The target is a DUF3795 domain-containing protein from Oscillibacter sp. 1-3, possibly a single domain of it: MKRIPDEDCASICGLFCGACPSFPDECHGCLSDYVRKGCQNCADHGFLDCAVCHGVRRCCECQDFPCEKLREFSTKPVINGICNHASVIPDSLRMREVGIPQWLREKIEQHKCPACGELITWFDMGSHRCNGQKHP

The starting binder is a nanobody (VHH), numbered sequentially along its chain: EVQLLESGGGLVQPGGSLRLSCAASGRTDSIYAMAWFRQAPGKERELVSEIYKSGSTYYADSVKGRFTISRDNSKNTLYLQMNSLKPEDTAVYYCNAKTSRRGRIDDYWGQGTLVTVSS

The predicted pose of the binder on its target:
């Protein structure tokens, strides 16, 4: 049984880190003590500094949500028709509506393969294979 | 799964007003944001204004103070009130709806409605 995503996987920007290819072998979530290169202190995108300046833990708590920085982030990159960042605004809206614990339960269920129980990454939704079979 | 039907475009003199409407139908419960985009001849489509299901709004700098976006949830209808229109506002205006369902994000677009601001 692999590590189950906890609140550290509710990223600052709104990504579900449990769907990241680096989870859990190289990263335990954006807010954890074990974070992949590029996501340490949100080095690639600067959301940690922004959250500190605004006195919040996550963009979903910010008075300016959804700000220009977050909207711009949500549109790119698009690789092979997939933009994993596109989810940050609707997921942050959902976090505001239901709270982090319930949102995590929803995201885990969304990404869980019903056959093998593994979490399916953003990029493998609809193409996941286990036990020699392709699953939706 | 979401269909969008715009109306309200037309010809108006500078300084005039128009109200655009966009009726949404289909699986509208998954809509988390609706927006107006516009595209003038020879230019890229640009975001004009957006409204989120939380009620938060966004306006491009070029329309702030002149345009007002709103949504009637009971009728699933998006509006854009355009006041103090300028020739630079001439464009085809497109309604956009963004949906999120079980992690899948989709965009839906209307056919567009032409707004011409001309003396």
């Amino acid at each position: 049984m692999k590590r189950i995503p906890d609140e550290d996987c509710a990223s600052i920007c709104g990504l579900f880190c449990g769907a990241c290819p680096s989870f859990p072998d190289e990263c335990h979530g954006c807010l954890s003590d074990y974070v992949r290169k590029g996501c340490q202190n949100c080095a690639d995108h600067g959301f940690l500094d922004c959250a500190v300046c605004h006195g919040v833990r996550r963009c979903c708590e910010c008075q300016d949500f959804p700000c220009e920085k977050l909207r711009e982030f949500s549109t790119k990159p698009v690789i092979n028709g997939i933009c994993n960042h596109a989810s940050v605004i609707p997921d942050s809206l959902r976090m505001r509506e239901v709270g982090i614990p319930q949102w995590l339960r929803e995201k885990i269920e969304q990404h869980k393969c019903p056959a093998c129980g593994e979490l399916i990454t953003w990029f493998d939704m609809g193409s996941h294979r286990c036990n020699g079979q392709k699953h939706p | 799964e979401v269909q969008l039907l715009e109306s309200g475009g037309g010809l108006v003199q500078p300084g005039g007003s128009l109200r655009l409407s966009c009726a949404a139908s289909g699986r509208t419960d998954s809509i988390y944001a609706m927006a107006w985009f516009r595209q003038a001849p020879g230019k890229e489509r640009e975001l004009v204004s957006e409204i989120y299901k939380s009620g938060s709004t966004y306006y491009a700098d070029s329309v702030k103070g002149r345009f007002t976006i709103s949504r009637d949830n009971s009728k699933n209808t998006l509006y854009l009130q355009m006041n103090s229109l300028k020739p630079e506002d001439t464009a085809v205006y497109y309604c956009n709806a963004k949906t999120s369902r079980r992690g899948r994000i989709d965009d839906y677009w209307g056919q567009g409605t032409l707004v011409t601001v001309s003396s």

The site is largely helical. The target's I89, P90 and L93 form a hydrophobic patch, against which the binder places Y32 from CDR1. In CDR2, Y52 rests on the target's P66 and I89, K53 forms a salt bridge with E97, and Y58 lies against R71. In CDR3, S100 touches P90, I105 covers A86, S87 and P90, and the G103 backbone hydrogen-bonds to Q110.

All structures and binding outcomes here are computed predictions, not measurements. Each variant changes the binder and is compared with the baseline, the best design up to that point.

## Variant 1: Positions 54 and 100

With S54->G in CDR2 and S100->A in CDR3, computed binding is about the same. S54 only grazes the target's L93, and glycine makes no lasting contact. Alanine sits on P90 as serine does, which suggests that neither serine hydroxyl contributes much. The starting design remains the baseline.

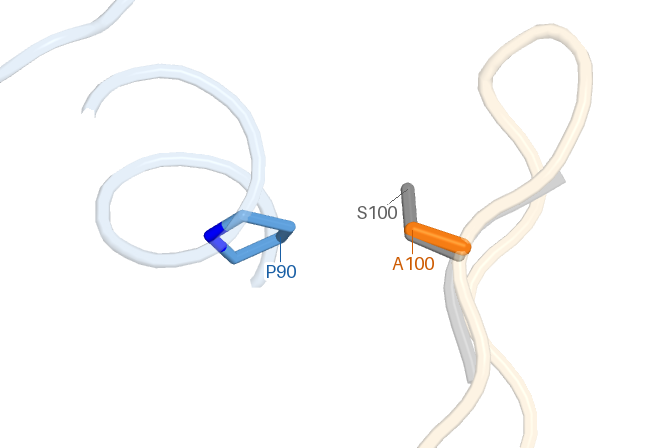
S100->A beside the target's P90, with the old side chain in gray, the new one in orange and target residues in blue. These views use one predicted model apiece and draw its polar contacts as dashes; a bond that most other predictions lack is treated as absent in the text.

## Variant 2: Position 54

S54->N makes predicted binding stronger. Where serine just brushes the target's L93, asparagine packs against it. Although polar, the longer side chain probably helps by covering more of the leucine at the edge of the hydrophobic patch. N54 is carried forward.

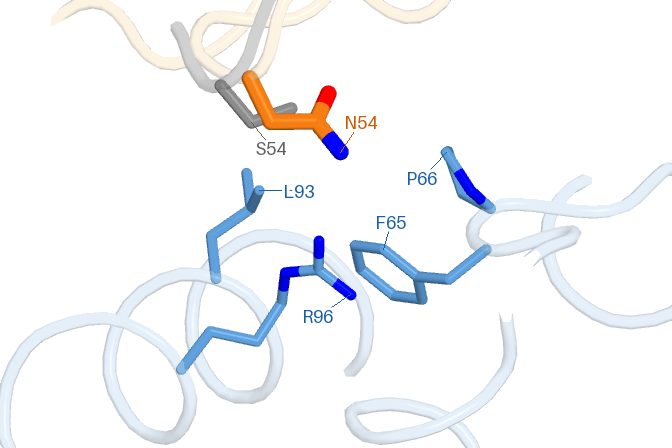
S54->N with the target's F65, P66, L93 and R96.

## Variant 3: Position 103

G103->L in CDR3 leaves predicted binding essentially unchanged. In the baseline, glycine skims the target's K107 and Q110, whereas leucine reaches across Q110, H111 and M125. Methionine is a natural partner for leucine, so the contacts do not explain the absence of a gain. The baseline keeps G103.

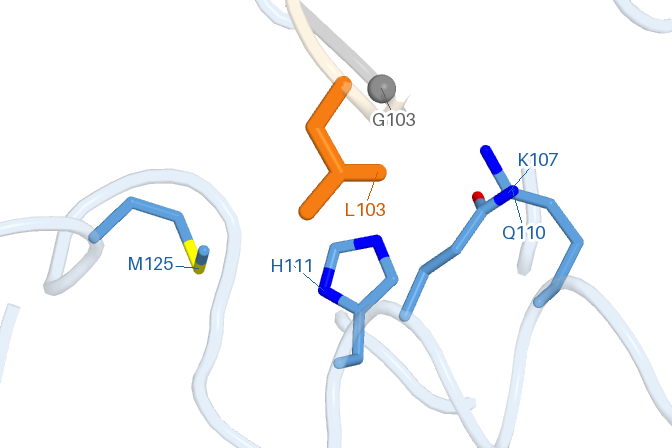
G103->L with the target's K107, Q110, H111 and M125.

## Variant 4: Positions 32 and 102

Under Y32->L in CDR1 and R102->S in CDR3, computed binding goes down sharply. The binder can no longer be placed reliably, so the new contacts are unknown. Y32 covers the target's I89, P90 and L93, while R102 hardly reaches Q110. Losing the ring is therefore the likelier cause, though the pair cannot be separated. Neither change is kept.

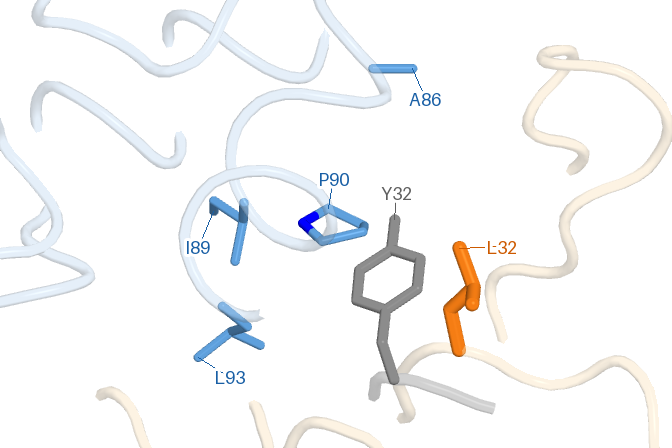
Y32->L with the target's A86, I89, P90 and L93.

## Variant 5: Positions 32 and 100

Y32->F together with S100->L is expected to reduce affinity. Phenylalanine retains tyrosine's contacts with the target's I89, P90 and L93, and leucine retains serine's with P90. The contacts do not reveal whether the missing tyrosine hydroxyl or the branched bulk at 100 is responsible. The baseline stands.

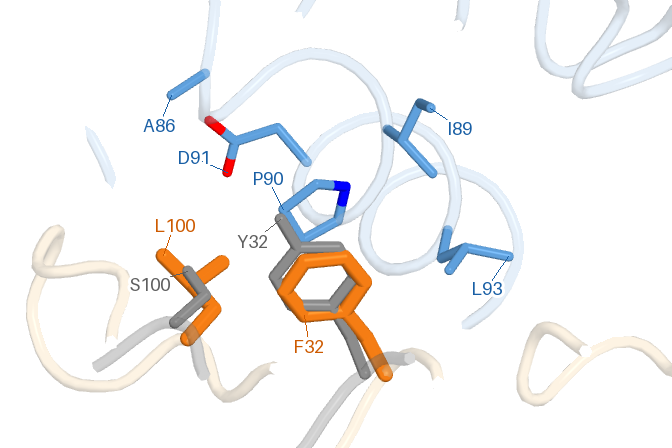
Y32->F and S100->L with the target's A86, I89, P90, D91 and L93.

## Variant 6: Positions 32 and 102

Predicted binding is much weaker with Y32->A and R102->G, and no dependable binding pose emerges. A methyl group could cover little of the target's I89, P90 and L93. Glycine gives up only a marginal contact with Q110, but it may also loosen CDR3. Both changes are dropped.

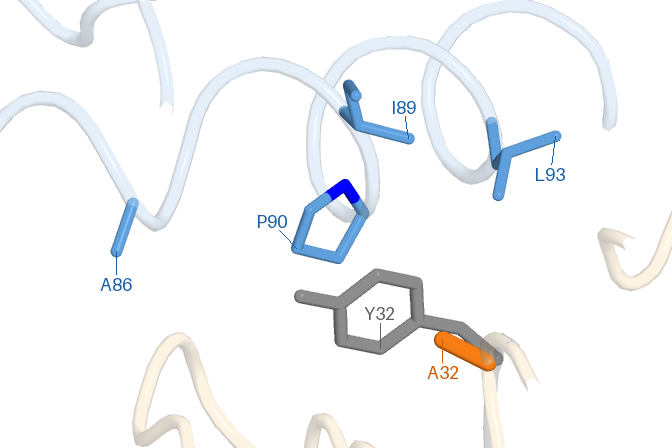
Y32->A laid onto the baseline's pose, with the target's A86, I89, P90 and L93.

## Variant 7: Positions 32 and 58

The variant carrying Y32->I and Y58->Q ranks far lower, with its position on the target unresolved. Isoleucine is hydrophobic but lacks a flat face to lay over I89, P90 and L93. Glutamine removes the ring that lies against the target's R71, a common pairing of aromatic and arginine side chains. Either loss could matter, and both tyrosines stay.

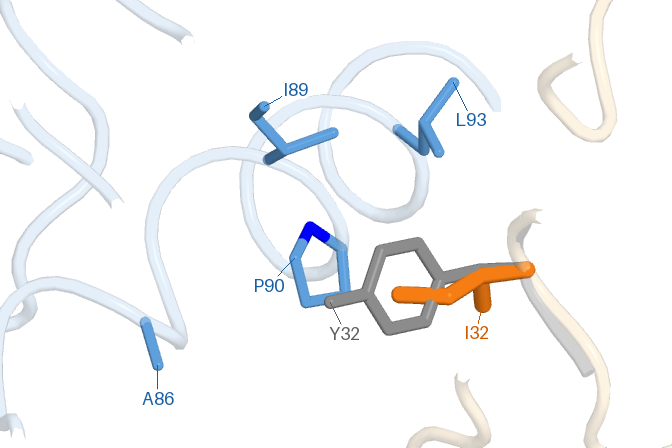
Y32->I laid onto the baseline's pose, with the target's A86, I89, P90 and L93.

## Variant 8: Positions 32 and 105

Combining Y32->A with I105->V is expected to reduce affinity greatly. Again the model finds no convincing pose. Valine shortens the CDR3 side chain that rests on the target's A86 and S87, but its effect cannot be judged alongside the loss of the ring at 32, which variant 6 shares. The baseline is unaltered.

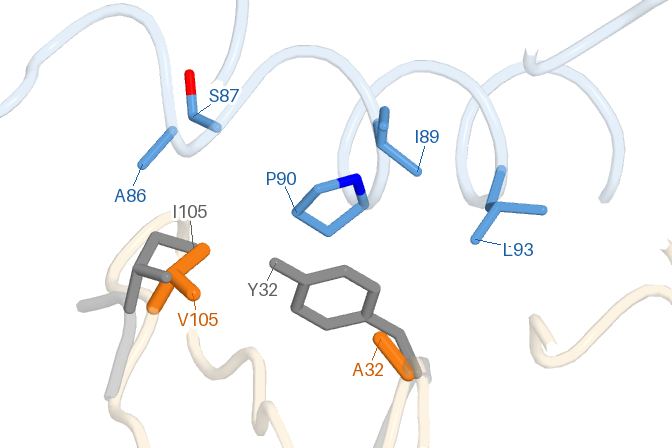
Y32->A and I105->V laid onto the baseline's pose, with the target's A86, S87, I89, P90 and L93.

## Variant 9: Positions 53 and 102

With K53->R in CDR2 and R102->N in CDR3, computed binding goes up. Like lysine, R53 lies along the target's L93 and forms a salt bridge with E97. Like arginine, N102 only brushes Q110.

Arginine's broad guanidinium group may pair better with glutamate, or removing the charge at 102 may help near the target's K107. With the same contacts before and after, neither change can be given the credit. Both join N54 in the baseline.

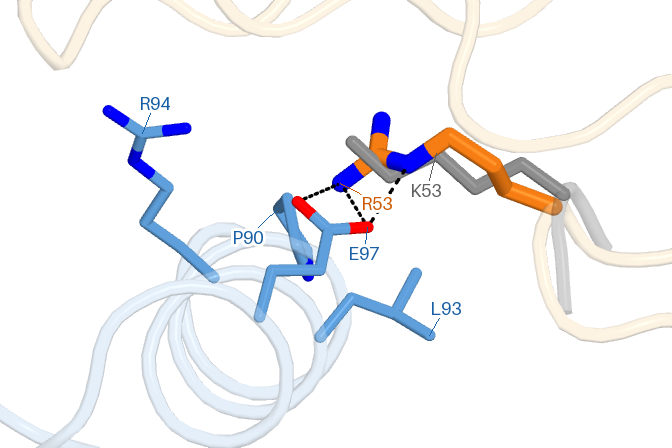
K53->R with the target's P90, L93, R94 and E97.

## Variant 10: Position 100

S100->Y has no clear effect on predicted binding. Serine touches only the target's P90, whereas tyrosine spreads over S87, P90 and D91 and hydrogen-bonds to D91 and K107. Elsewhere, the binder's R53 loses its packing against L93, and Y52 trades packing on R71 for a hydrogen bond to it. These shifts may offset the local gain. S100 stays in the baseline.

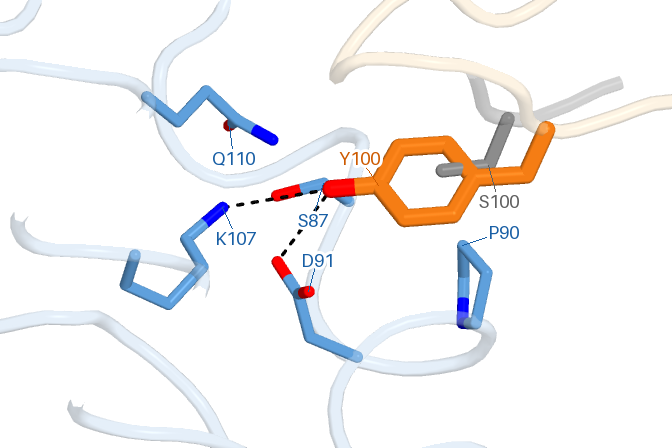
S100->Y with the target's S87, P90, D91, K107 and Q110.

## Variant 11: Positions 32 and 53

Y32->K paired with R53->Y makes predicted binding far weaker, leaving no trustworthy pose. Lysine would bring a charge to the target's hydrophobic I89, P90 and L93, while tyrosine at 53 cannot form the salt bridge with E97. Both are plausible penalties, and neither change is adopted.

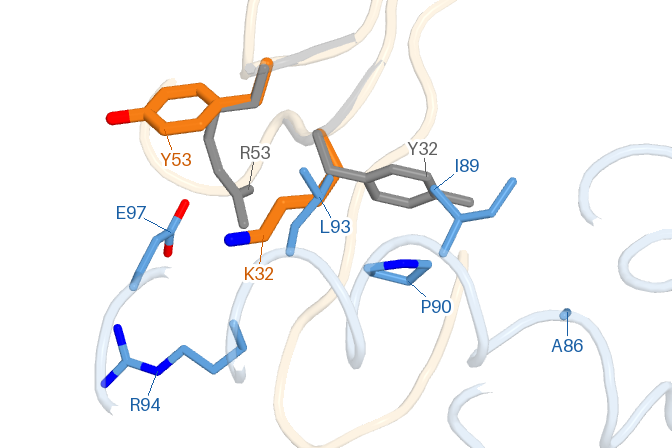
Y32->K and R53->Y laid onto the baseline's pose, with the target's A86, I89, P90, L93, R94 and E97.

## Variant 12: Positions 32 and 102

Computed binding goes down steeply with Y32->R and N102->H, and the binder's placement is uncertain. Arginine has a flat end, but burying its charge against the target's I89, P90 and L93 would be costly. N102 has only a glancing contact with Q110 to lose, so suspicion falls mainly on position 32. The baseline holds.

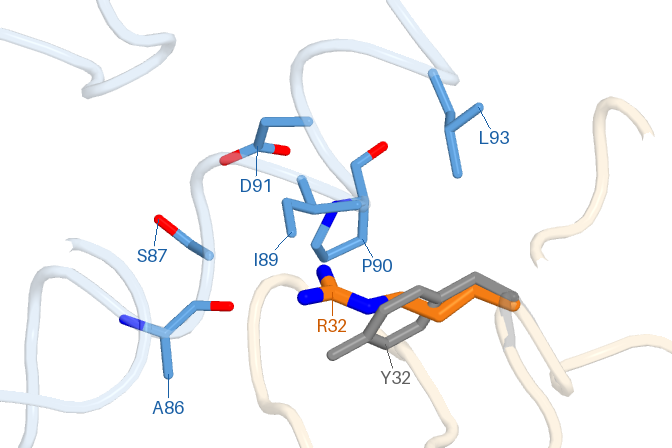
Y32->R laid onto the baseline's pose, with the target's A86, S87, I89, P90, D91 and L93.

## Variant 13: Position 103

G103->L, now on the baseline containing R53 and N102, ranks about level. As in variant 3, faint contact with the target's K107 and Q110 gives way to packing on Q110, H111 and M125. One possibility is that giving up glycine's backbone freedom costs about as much as the packing earns. The change is not retained.

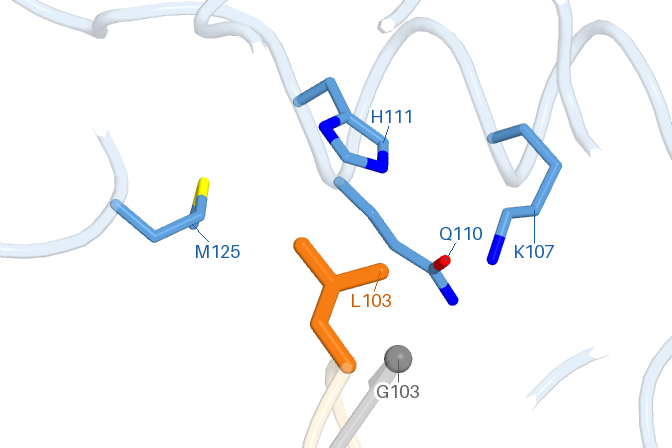
G103->L with the target's K107, Q110, H111 and M125.

## Variant 14: Position 54

N54->G is expected to reduce affinity. Asparagine's packing on the target's L93 disappears, and glycine finds no stable contact in its place. This agrees with variants 1 and 2: serine and glycine both appear too small to cover the leucine. N54 stays.

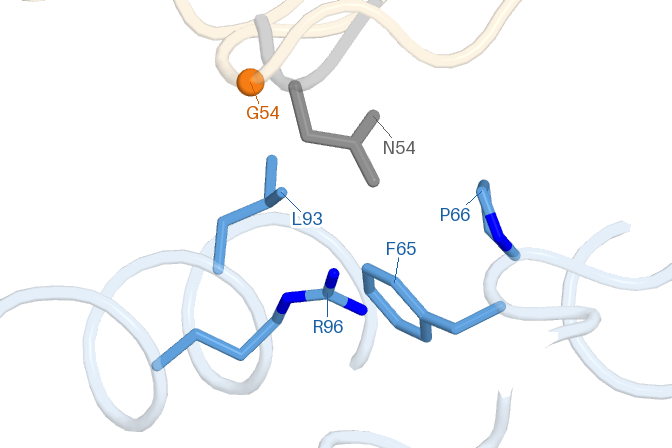
N54->G with the target's F65, P66, L93 and R96.

## Variant 15: Positions 32 and 100

With Y32->W and S100->P, the design ranks much lower. Tryptophan still covers the target's I89, P90 and L93, but proline retains little of serine's contact with P90, and the binder's I105 loses S87. Proline may distort CDR3, or the larger ring may push it aside. Both changes are discarded.

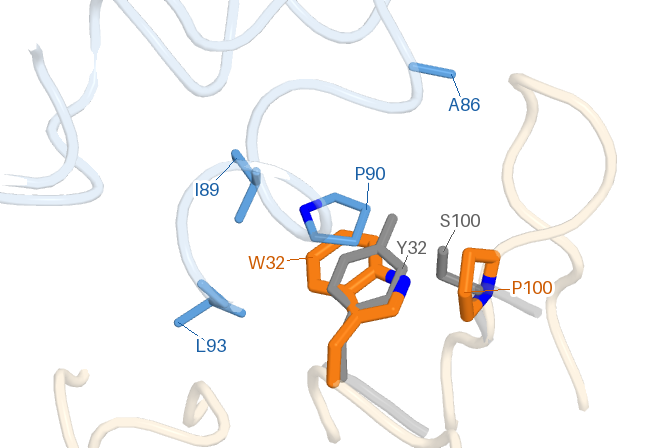
Y32->W and S100->P with the target's A86, I89, P90 and L93.

## Variant 16: Position 32

After Y32->V alone, predicted binding is far weaker, and no reliable pose remains. This isolates position 32: replacing its tyrosine is enough to produce the kind of loss seen in earlier pairs. Valine is hydrophobic but probably too short to span the target's I89, P90 and L93. Y32 is kept.

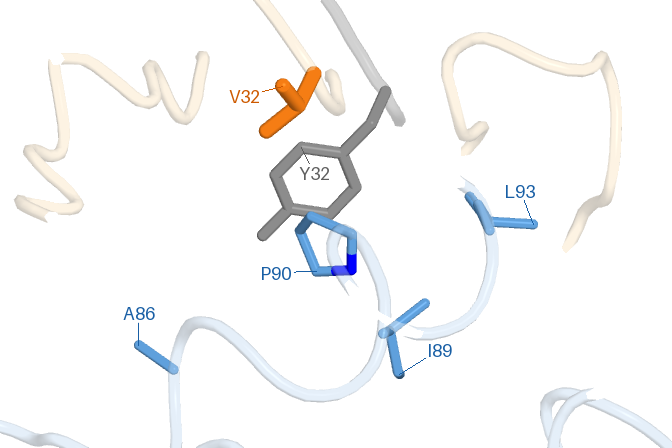
Y32->V with the target's A86, I89, P90 and L93.

## Variant 17: Positions 100 and 103

S100->Y and G103->L together are expected to enhance affinity. Y100 extends serine's contact with the target's P90 to S87 and D91, with hydrogen bonds to D91 and K107. L103 reaches Q110, H111 and M125, where glycine only skims K107 and Q110. The binder's Y52 stops packing on R71, but R53 keeps the contact with L93 that it loses in variant 10.

Neither change improves predicted binding alone. Together they may steady CDR3 across the adjoining helices, although the contacts do not establish this. Both are carried forward.

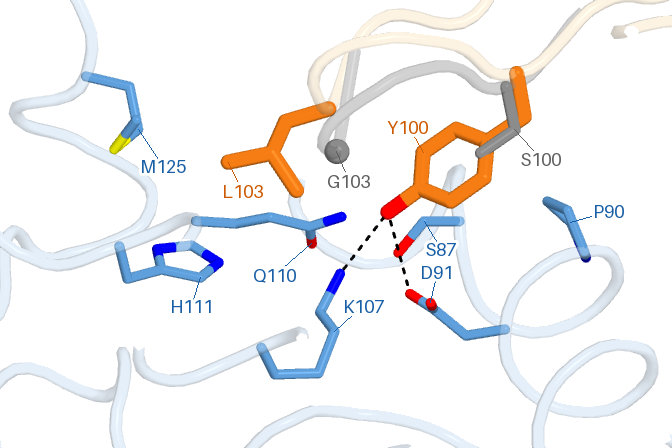
S100->Y and G103->L with the target's S87, P90, D91, K107, Q110, H111 and M125.

## The resulting design

Variant 17 is the best design overall, carrying K53->R, S54->N, S100->Y, R102->N and G103->L. Its predicted binding is far stronger than that of the starting nanobody, and its interface is modelled with confidence.

Its sequence is: EVQLLESGGGLVQPGGSLRLSCAASGRTDSIYAMAWFRQAPGKERELVSEIYRNGSTYYADSVKGRFTISRDNSKNTLYLQMNSLKPEDTAVYYCNAKTYRNLRIDDYWGQGTLVTVSS

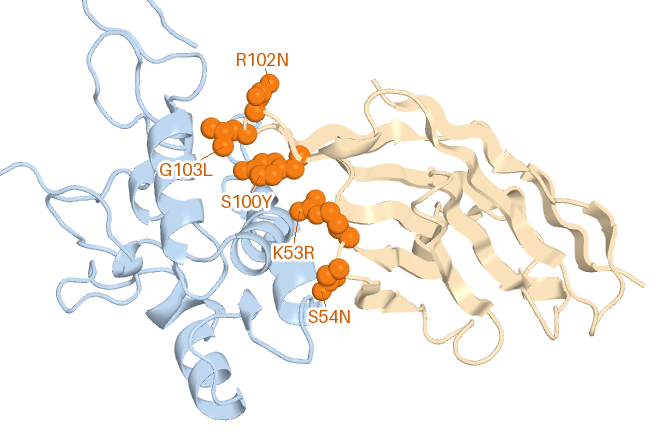
The final complex, with the target in pale blue, the binder in pale orange and side chains that differ from the start as orange spheres.

## What this target wants

The predictions favor tyrosine at binder position 32, laid over the target's I89, P90 and L93. Only aromatic residues preserve a dependable pose there, and even the variants with phenylalanine or tryptophan rank lower, though each carries a second change.

In CDR2, they favor a long, positively charged residue at 53 to cross L93 and meet E97, with arginine in the best design, and asparagine at 54 to cover L93. In CDR3, they favor Y100, whose ring lies on P90 while it hydrogen-bonds to D91 and K107, paired with a hydrophobic L103 against Q110, H111 and M125. Position 102 makes little contact.

The binder's Y52 on P66 and I89, Y58 on R71, I105 on A86 and S87, and S56 hydrogen-bonded to the F65 backbone complete the interface, although none is tested alone.

The predictions argue against small, aliphatic or charged residues at 32 and against glycine at 54. Proline at 100 and removal of the charge at 53 are also suspect, but appear only alongside changes to Y32.